Client: A lone histidine sits among the phenylalanines of this site on an archaeal DUF192 domain-containing protein. What suits such a surface?

The target is: MIKNTTKNFVIIKKAKICRSIICKACGFMFRLQTPDYAQVFIFNNERKIDLHMFFVFFPIDVLFLDKDKKVVEIKKNFEPFAYYSPKVKAQYIVELPVGMLKKTKVGDNIGFG

The starting 66-residue minibinder is: SEEAEEAFLDTFERMAKFVLRQYPDDEEEVEELFKRLYERMRPFVSRRVIRRAKRRLRRVKRAARQ

Predicted structure:
């Protein structure tokens, strides 16, 4: 479950936690249908994390979270085959089907797992 | 079609360059990643395309050592 704890609502009920390079790099690649779950990429420190959508066939929304799980950057409607270089460091990345974020903004806190 | 196959391989090459650039010191994990990616590719492409993708990866790896 991924929850906006600042605004007290559930963003999405299902989440997959990815700690390994393999899990993170595979992401949603080569999936035919938009998933009904989020992916959470966990890093061991805050760093700039470039993202790609090569071979991802549907758009997603992305949250970049600092070490305290606070939203520091949002990329909405990240399109198939695109590349994105974030402006800020993050320790957690949350990839979601589009449209789940609702009123979530930079500065909100996110809970998972 | 041959045009679609070439476009696929070009995209695969771009993705491979990204991965190698992002994880330059993780050769064993990157090797396992591509093994799993070939398994995910199998429903979309022929075995011939997978062999060509493996050849593209070897070229990208050689260029990255320069």
């Amino acid at each position: 479950m991924i929850k906006n704890t600042t605004k007290n609502f559930v963003i999405i009920k299902k989440a997959k936690i990815c700690r390994s390079i393999i899990c993170k790099a595979c992401g949603f690649m080569f999936r035919l249908q938009t998933p009904d779950y989020a992916q959470v990429f966990i890093f061991n420190n805050e760093r700039k994390i470039d993202l790609h959508m090569f071979f991802v066939f549907f758009p997603i929304d992305v949250l970049f979270l600092d070490k305290d799980k606070k939203v520091v950057e949002i990329k909405k409607n990240f399109e198939p085959f695109a590349y994105y270089s974030p402006k800020v460091k993050a320790q957690y990345i949350v990839e979601l089907p589009v449209g789940m974020l609702k009123k979530t903004k930079v500065g909100d806190n996110i809970g998972f797992g | 079609s041959e045009e679609a196959e070439e476009a696929f391989l070009d995209t695969f090459e771009r993705m491979a360059k990204f991965v190698l650039r992002q994880y330059p010191d993780d050769e064993e994990e990157v090797e396992e990643l591509f093994k799993r990616l070939y398994e995910r590719m199998r429903p979309f492409v022929s075995r011939r395309v997978i062999r060509r993708a493996k050849r593209r990866l070897r070229r990208v790896k050689r260029a990255a050592r320069q």

Consultant: All structures and binding effects here are computed predictions, not laboratory measurements. Each design edits the binder and is compared with the parent, the best design so far.

Client: Is L37N+F44M a stronger or weaker binder than the start?

Consultant: Weaker, by prediction. Binder L37, in helix 2, touches target M29, while loop residue F44 rests against target F30, L32 and F57. There is no reliable structure for this design, but a polar amide and the loss of a ring may both suit that greasy patch poorly.

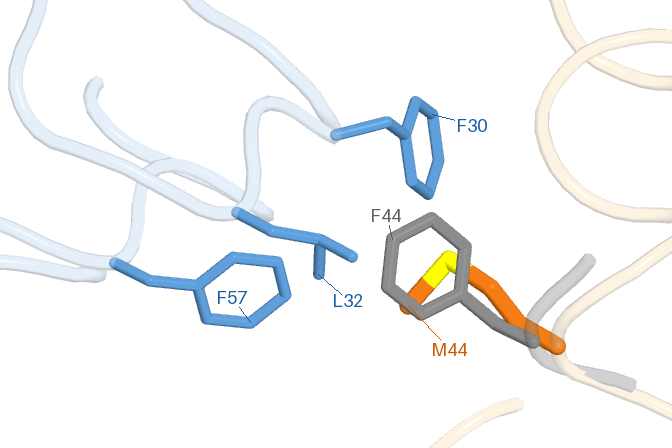
F44M is shown beside target F30, L32 and F57, with the old side chain gray, the new one orange and target residues blue. Each close-up shows one of several predicted models, with close polar atoms joined by dashes; the text counts only contacts that most of the models share.

Client: With E32D+L37F+R40V, would binding get stronger?

Consultant: No, it is predicted to weaken. Binder E32 meets target I22, and R40 lies against target C26 and F30 while hydrogen-bonding to the M29 backbone. The new arrangement is uncertain; shorter side chains might fall short, or the added ring might crowd its neighbours.

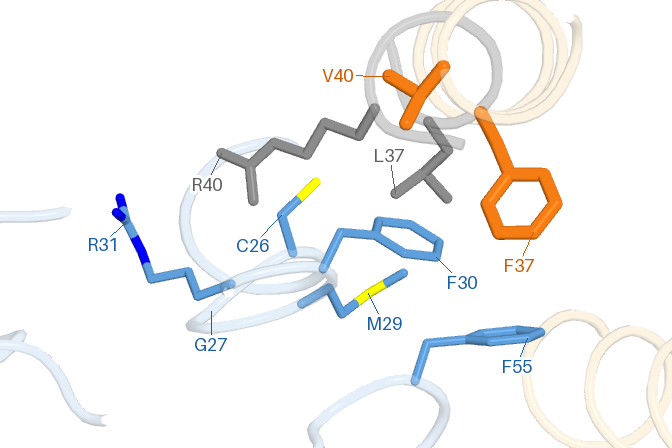
R40V and L37F are shown with target C26, M29, F30, R31 and F55.

Client: Which way does affinity move with R14I+E29I?

Consultant: Downward, in the model. Binder R14, in helix 1, lies on target F54, and E29, in helix 2, on target I21. Neither isoleucine can be placed reliably, though branched side chains may lack the reach of the flexible originals.

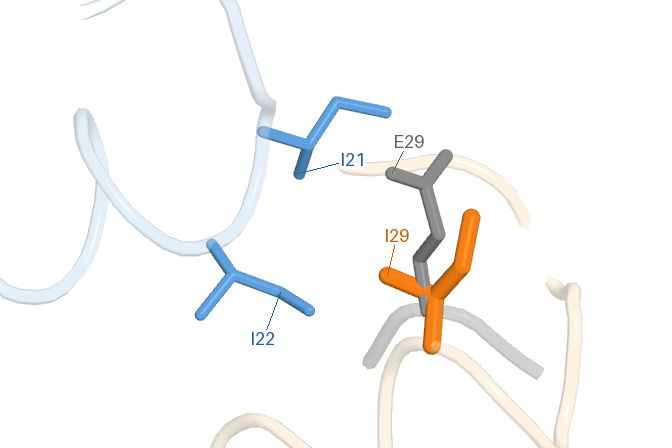
E29I is shown with target I21 and I22.

Client: What do you predict for target engagement with D26E+E29L+L33H?

Consultant: Probably far weaker engagement. Binder D26 and E29 touch target I21, and L33 covers target I22 and A25. A polar histidine may suit this hydrophobic helix badly, but the geometry is unresolved and no edit can be singled out.

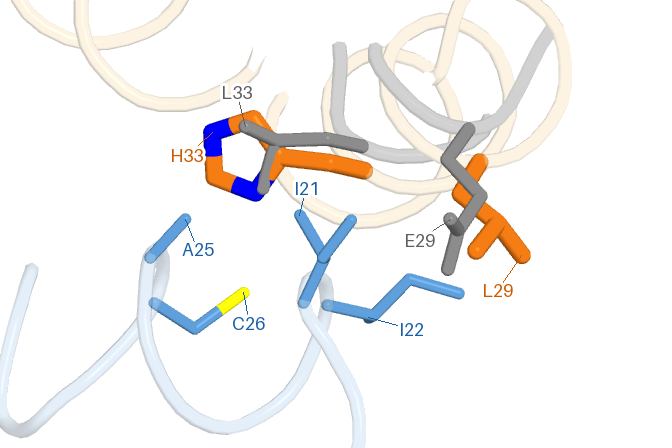
L33H and E29L are shown with target I21, I22, A25 and C26.

Client: Would you expect R14V+Q22R to destabilise the complex?

Consultant: Yes, that is the prediction. Valine shortens the side chain lying on target F54, while arginine replaces a glutamine that only grazes target I49 and D50. Without a dependable structure, the cause stays open.

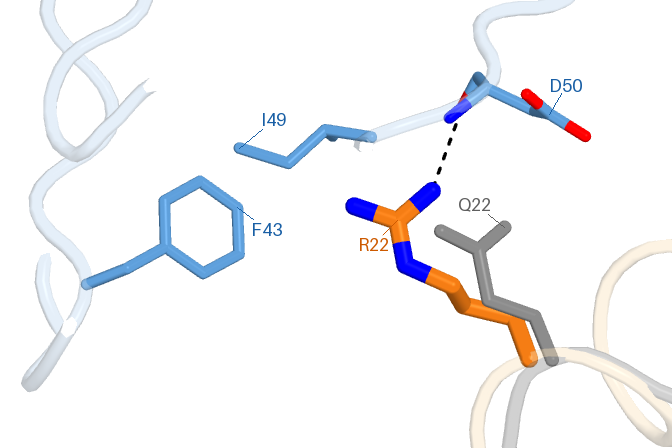
Q22R is shown with target F43, I49 and D50.

Client: Does R40N leave binding intact?

Consultant: No, it impairs predicted binding, despite removing a positive charge near target R31. The asparagine's placement is uncertain, but it is probably too short and polar to replace arginine against target C26 and F30.

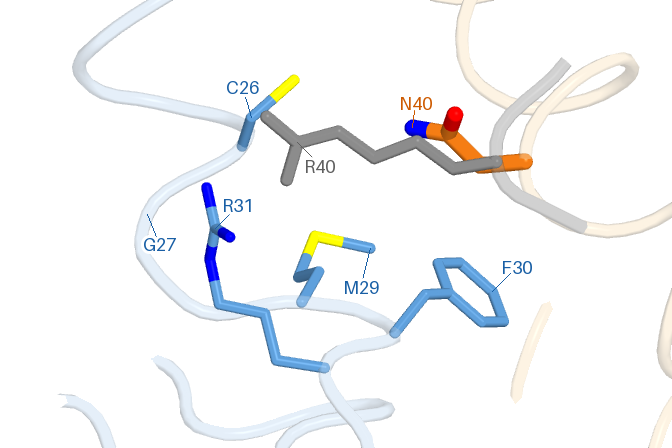
R40N is shown with target C26, M29, F30 and R31.

Client: Is R40M stronger or weaker than the parent?

Consultant: Stronger, as modelled, so it becomes the parent. Methionine settles against target M29 and F30, although arginine's backbone hydrogen bond goes and binder F44 loses target F57. Given the asparagine result, the likely benefit is shedding repulsion from target R31 while keeping a long, greasy side chain.

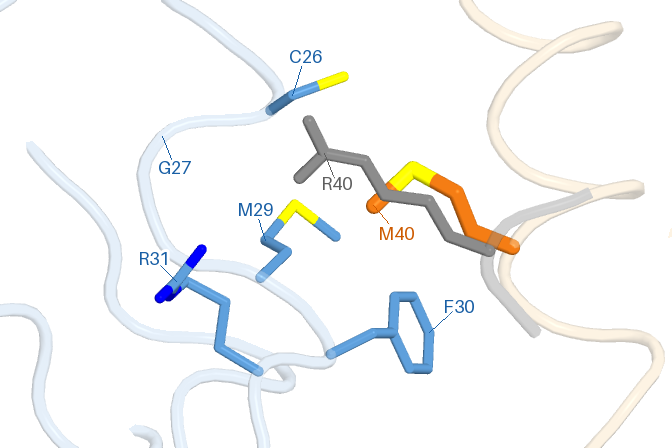
R40M is shown with target C26, M29, F30 and R31.

Client: If the binder carried Y23F+L37M, would it bind more strongly?

Consultant: No, computed binding weakens. Binder Y23, on target I21, loses its hydroxyl, and the leucine on target M29 becomes a more flexible methionine. The new contacts are too uncertain to explain the decline.

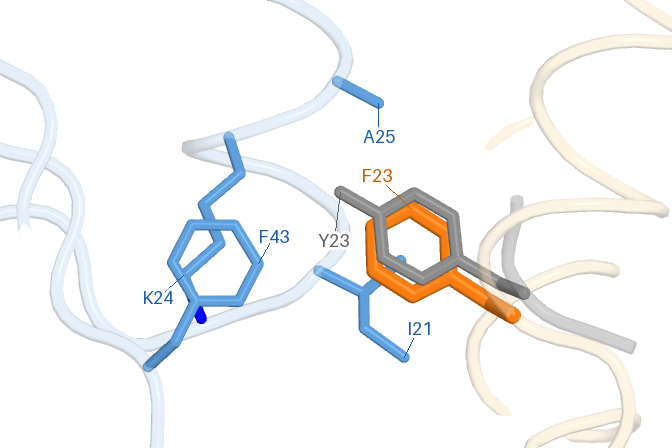
Y23F is shown with target I21, K24, A25 and F43.

Client: Where does affinity go with M15F+R36V?

Consultant: Sharply upward, by prediction, and both edits carry forward. Binder M15 touches target M29, F54 and F55; phenylalanine keeps M29 and F54, trading F55 for A25 and the histidine, H52. Binder V36 sits against target I22, which arginine only brushes. The ring and the valine plausibly fit these surfaces better, though their shares are unknown. The gain comes despite binder F18, L33 and L37 easing off target L51, A25 and M29, respectively.

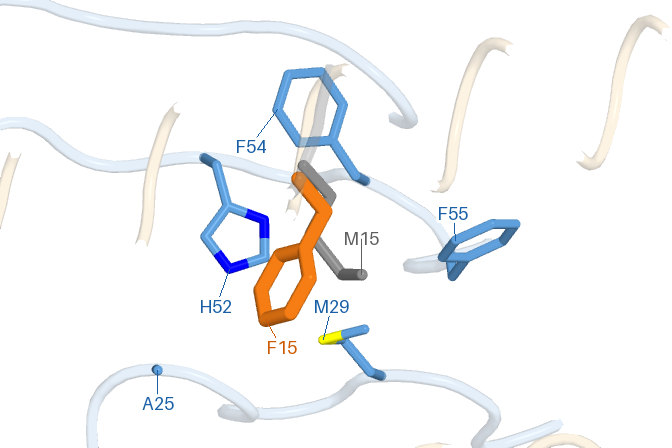
M15F is shown with target A25, M29, H52, F54 and F55.

Client: What should F18Q do to engagement?

Consultant: Far weaker engagement is expected. Binder F18 lies against target D50, H52 and Y83, whereas glutamine offers a hydrogen bond to the D50 backbone. Other contacts shift too, with binder F8 leaving target F30. The polar bond apparently cannot repay the lost aromatic packing.

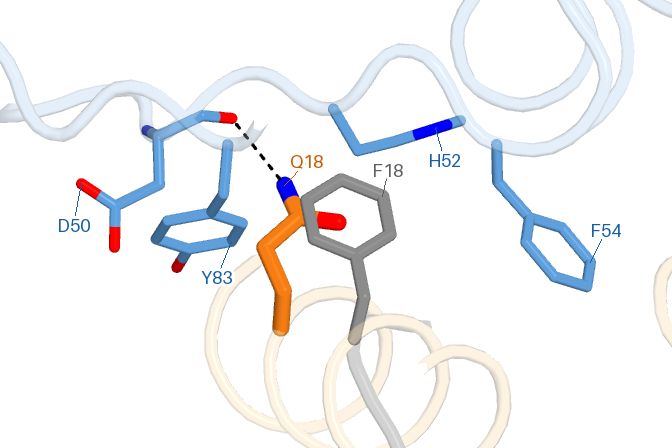
F18Q is shown with target D50, H52, F54 and Y83.

Client: Would F15H+Q22I+E32Y destabilise the complex?

Consultant: Yes, severely, in the model. Binder position 15 becomes more polar, position 22 can no longer hydrogen-bond through its side chain to the target D50 backbone, and position 32 grows bulkier by target I22. Any could matter, since no trustworthy structure emerges.

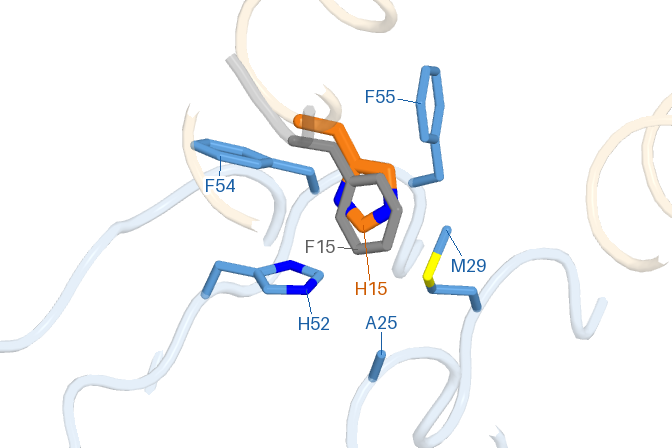
F15H is shown with target A25, M29, H52, F54 and F55.

Client: Does binding stay intact with F18D+F44N?

Consultant: No, predicted binding suffers greatly. Small polar groups replace the ring on target D50, H52 and Y83 and the ring on target F30 and L32. Their placement is unclear, but lost packing is likely, and the aspartate might repel target D50.

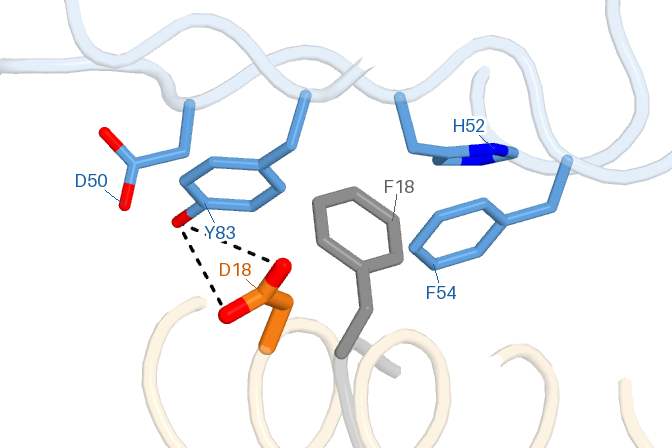
F18D is shown with target D50, H52, F54 and Y83.

Client: Which describes T11W+L37Q, stronger or weaker?

Consultant: Weaker, as computed. Tryptophan touches target F54, F55 and F81 just as threonine does, so its bulk wins no new partners. Glutamine presses on target M29, which the parent's leucine only skims, and may bury a polar group unfavourably.

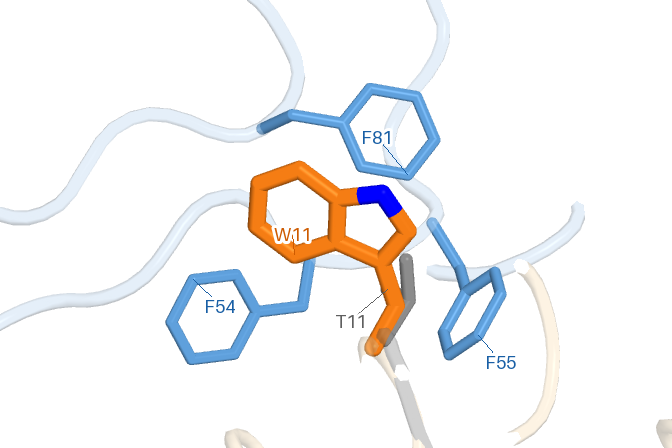
T11W is shown with target F54, F55 and F81.

Client: Would T11S+F15M+L33F strengthen binding?

Consultant: No, it is predicted to weaken greatly. Serine keeps target F55 but loses F54 and F81, and methionine gives up target A25 and H52. Binder position 33 moves from target I22 to A25 and C26. Thinner packing along helix 1 is a plausible cause.

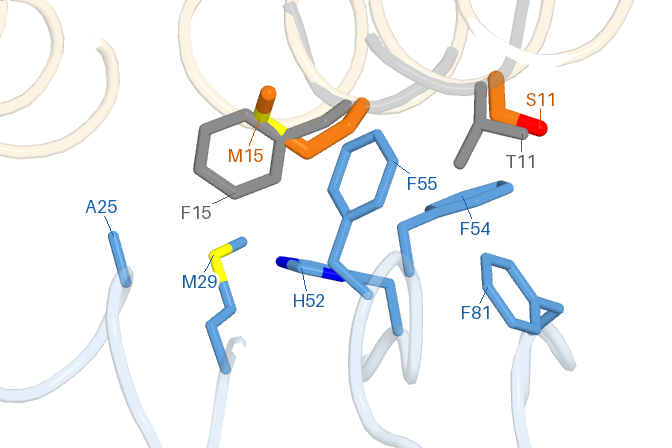
F15M and T11S are shown with target A25, M29, H52, F54, F55 and F81.

Client: Which direction does affinity take with E32I+L33A?

Consultant: Downward, by prediction. Both positions still touch target I22, and binder M40 even gains target C26, so the contacts do not explain it. Alanine may simply bury less surface than leucine.

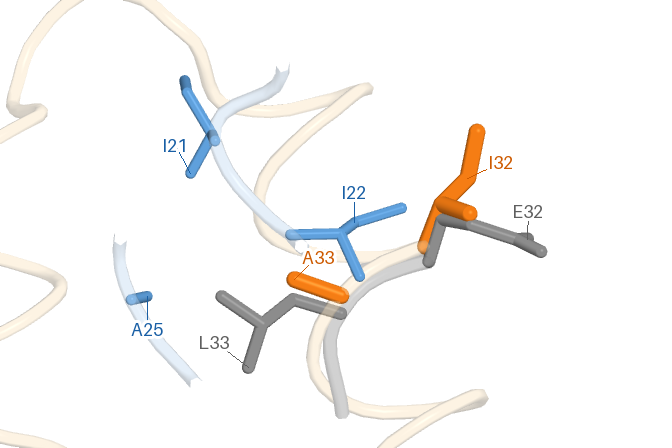
L33A and E32I are shown with target I21, I22 and A25.

Client: What is the consequence of Y23F+L37V+V45A for engagement?

Consultant: Stronger engagement is predicted, making this the parent. Binder F23 keeps tyrosine's contact with target I21, V37 grazes target C26 and M29 instead of M29 and F30, and position 45 has no lasting contact either way. Target A25 passes from binder F15 to L33, and Q22 loses its hydrogen bond to target D50. These shifts give no clear explanation, and Y23F also appears in a losing design.

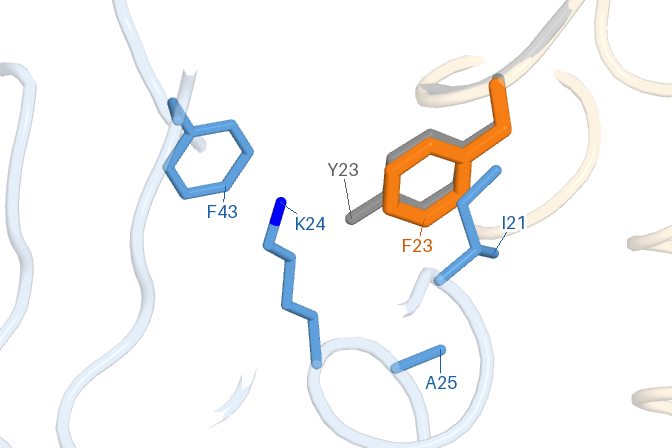
Y23F is shown with target I21, K24, A25 and F43.

Client: Does F8L+R21Q leave binding intact?

Consultant: No, modelled binding is impaired. Binder F8 spans target F30 and F55, while leucine just reaches F55. Binder position 21 stays marginal, near target Y83, so the lost ring is the likelier cause.

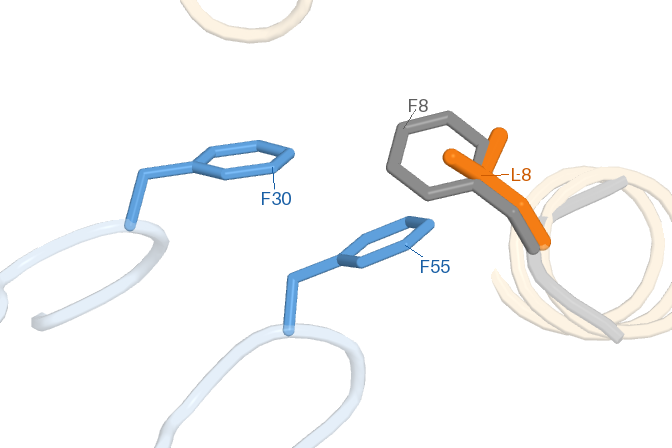
F8L is shown with target F30 and F55.

Client: Which design ranks highest overall?

Consultant: The one carrying M15F+Y23F+R36V+L37V+R40M+V45A, predicted to bind far better than the start.

Its sequence is: SEEAEEAFLDTFERFAKFVLRQFPDDEEEVEELFKVVYEMMRPFASRRVIRRAKRRLRRVKRAARQ

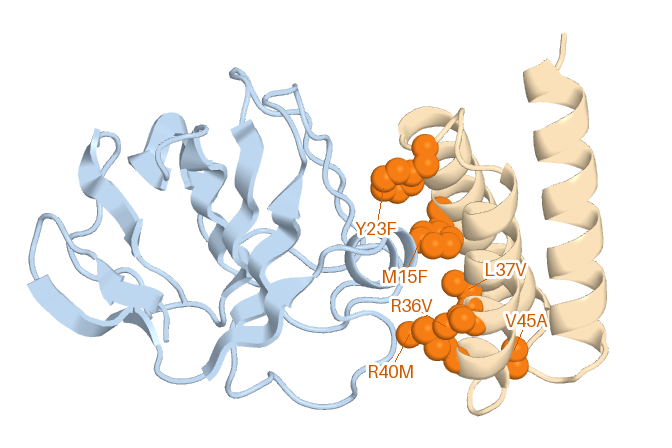
The final complex is shown with the target pale blue, the binder pale orange and side chains that differ from the start as orange spheres.

Client: So what does this target want from a binder?

Consultant: The predictions favor aromatic rings along binder helix 1: F8 on target F30 and F55, F15 on target M29, H52 and F54, and F18 on target D50, H52 and Y83. Compact T11 fits among them. Near target F30 they favor a long, uncharged M40 and the ring of F44. Against the target helix bearing I21, I22 and A25, they favor hydrophobic F23, L33 and V36, with E29 and E32 retained.

They disfavor polar replacements for the rings, and either a short side chain or a positive charge at binder position 40. Extra bulk or hydrophobicity alone is no sure gain. The evidence is cleanest at binder positions 18 and 40, where single edits isolate the effect; the other preferences are inferred from combined edits.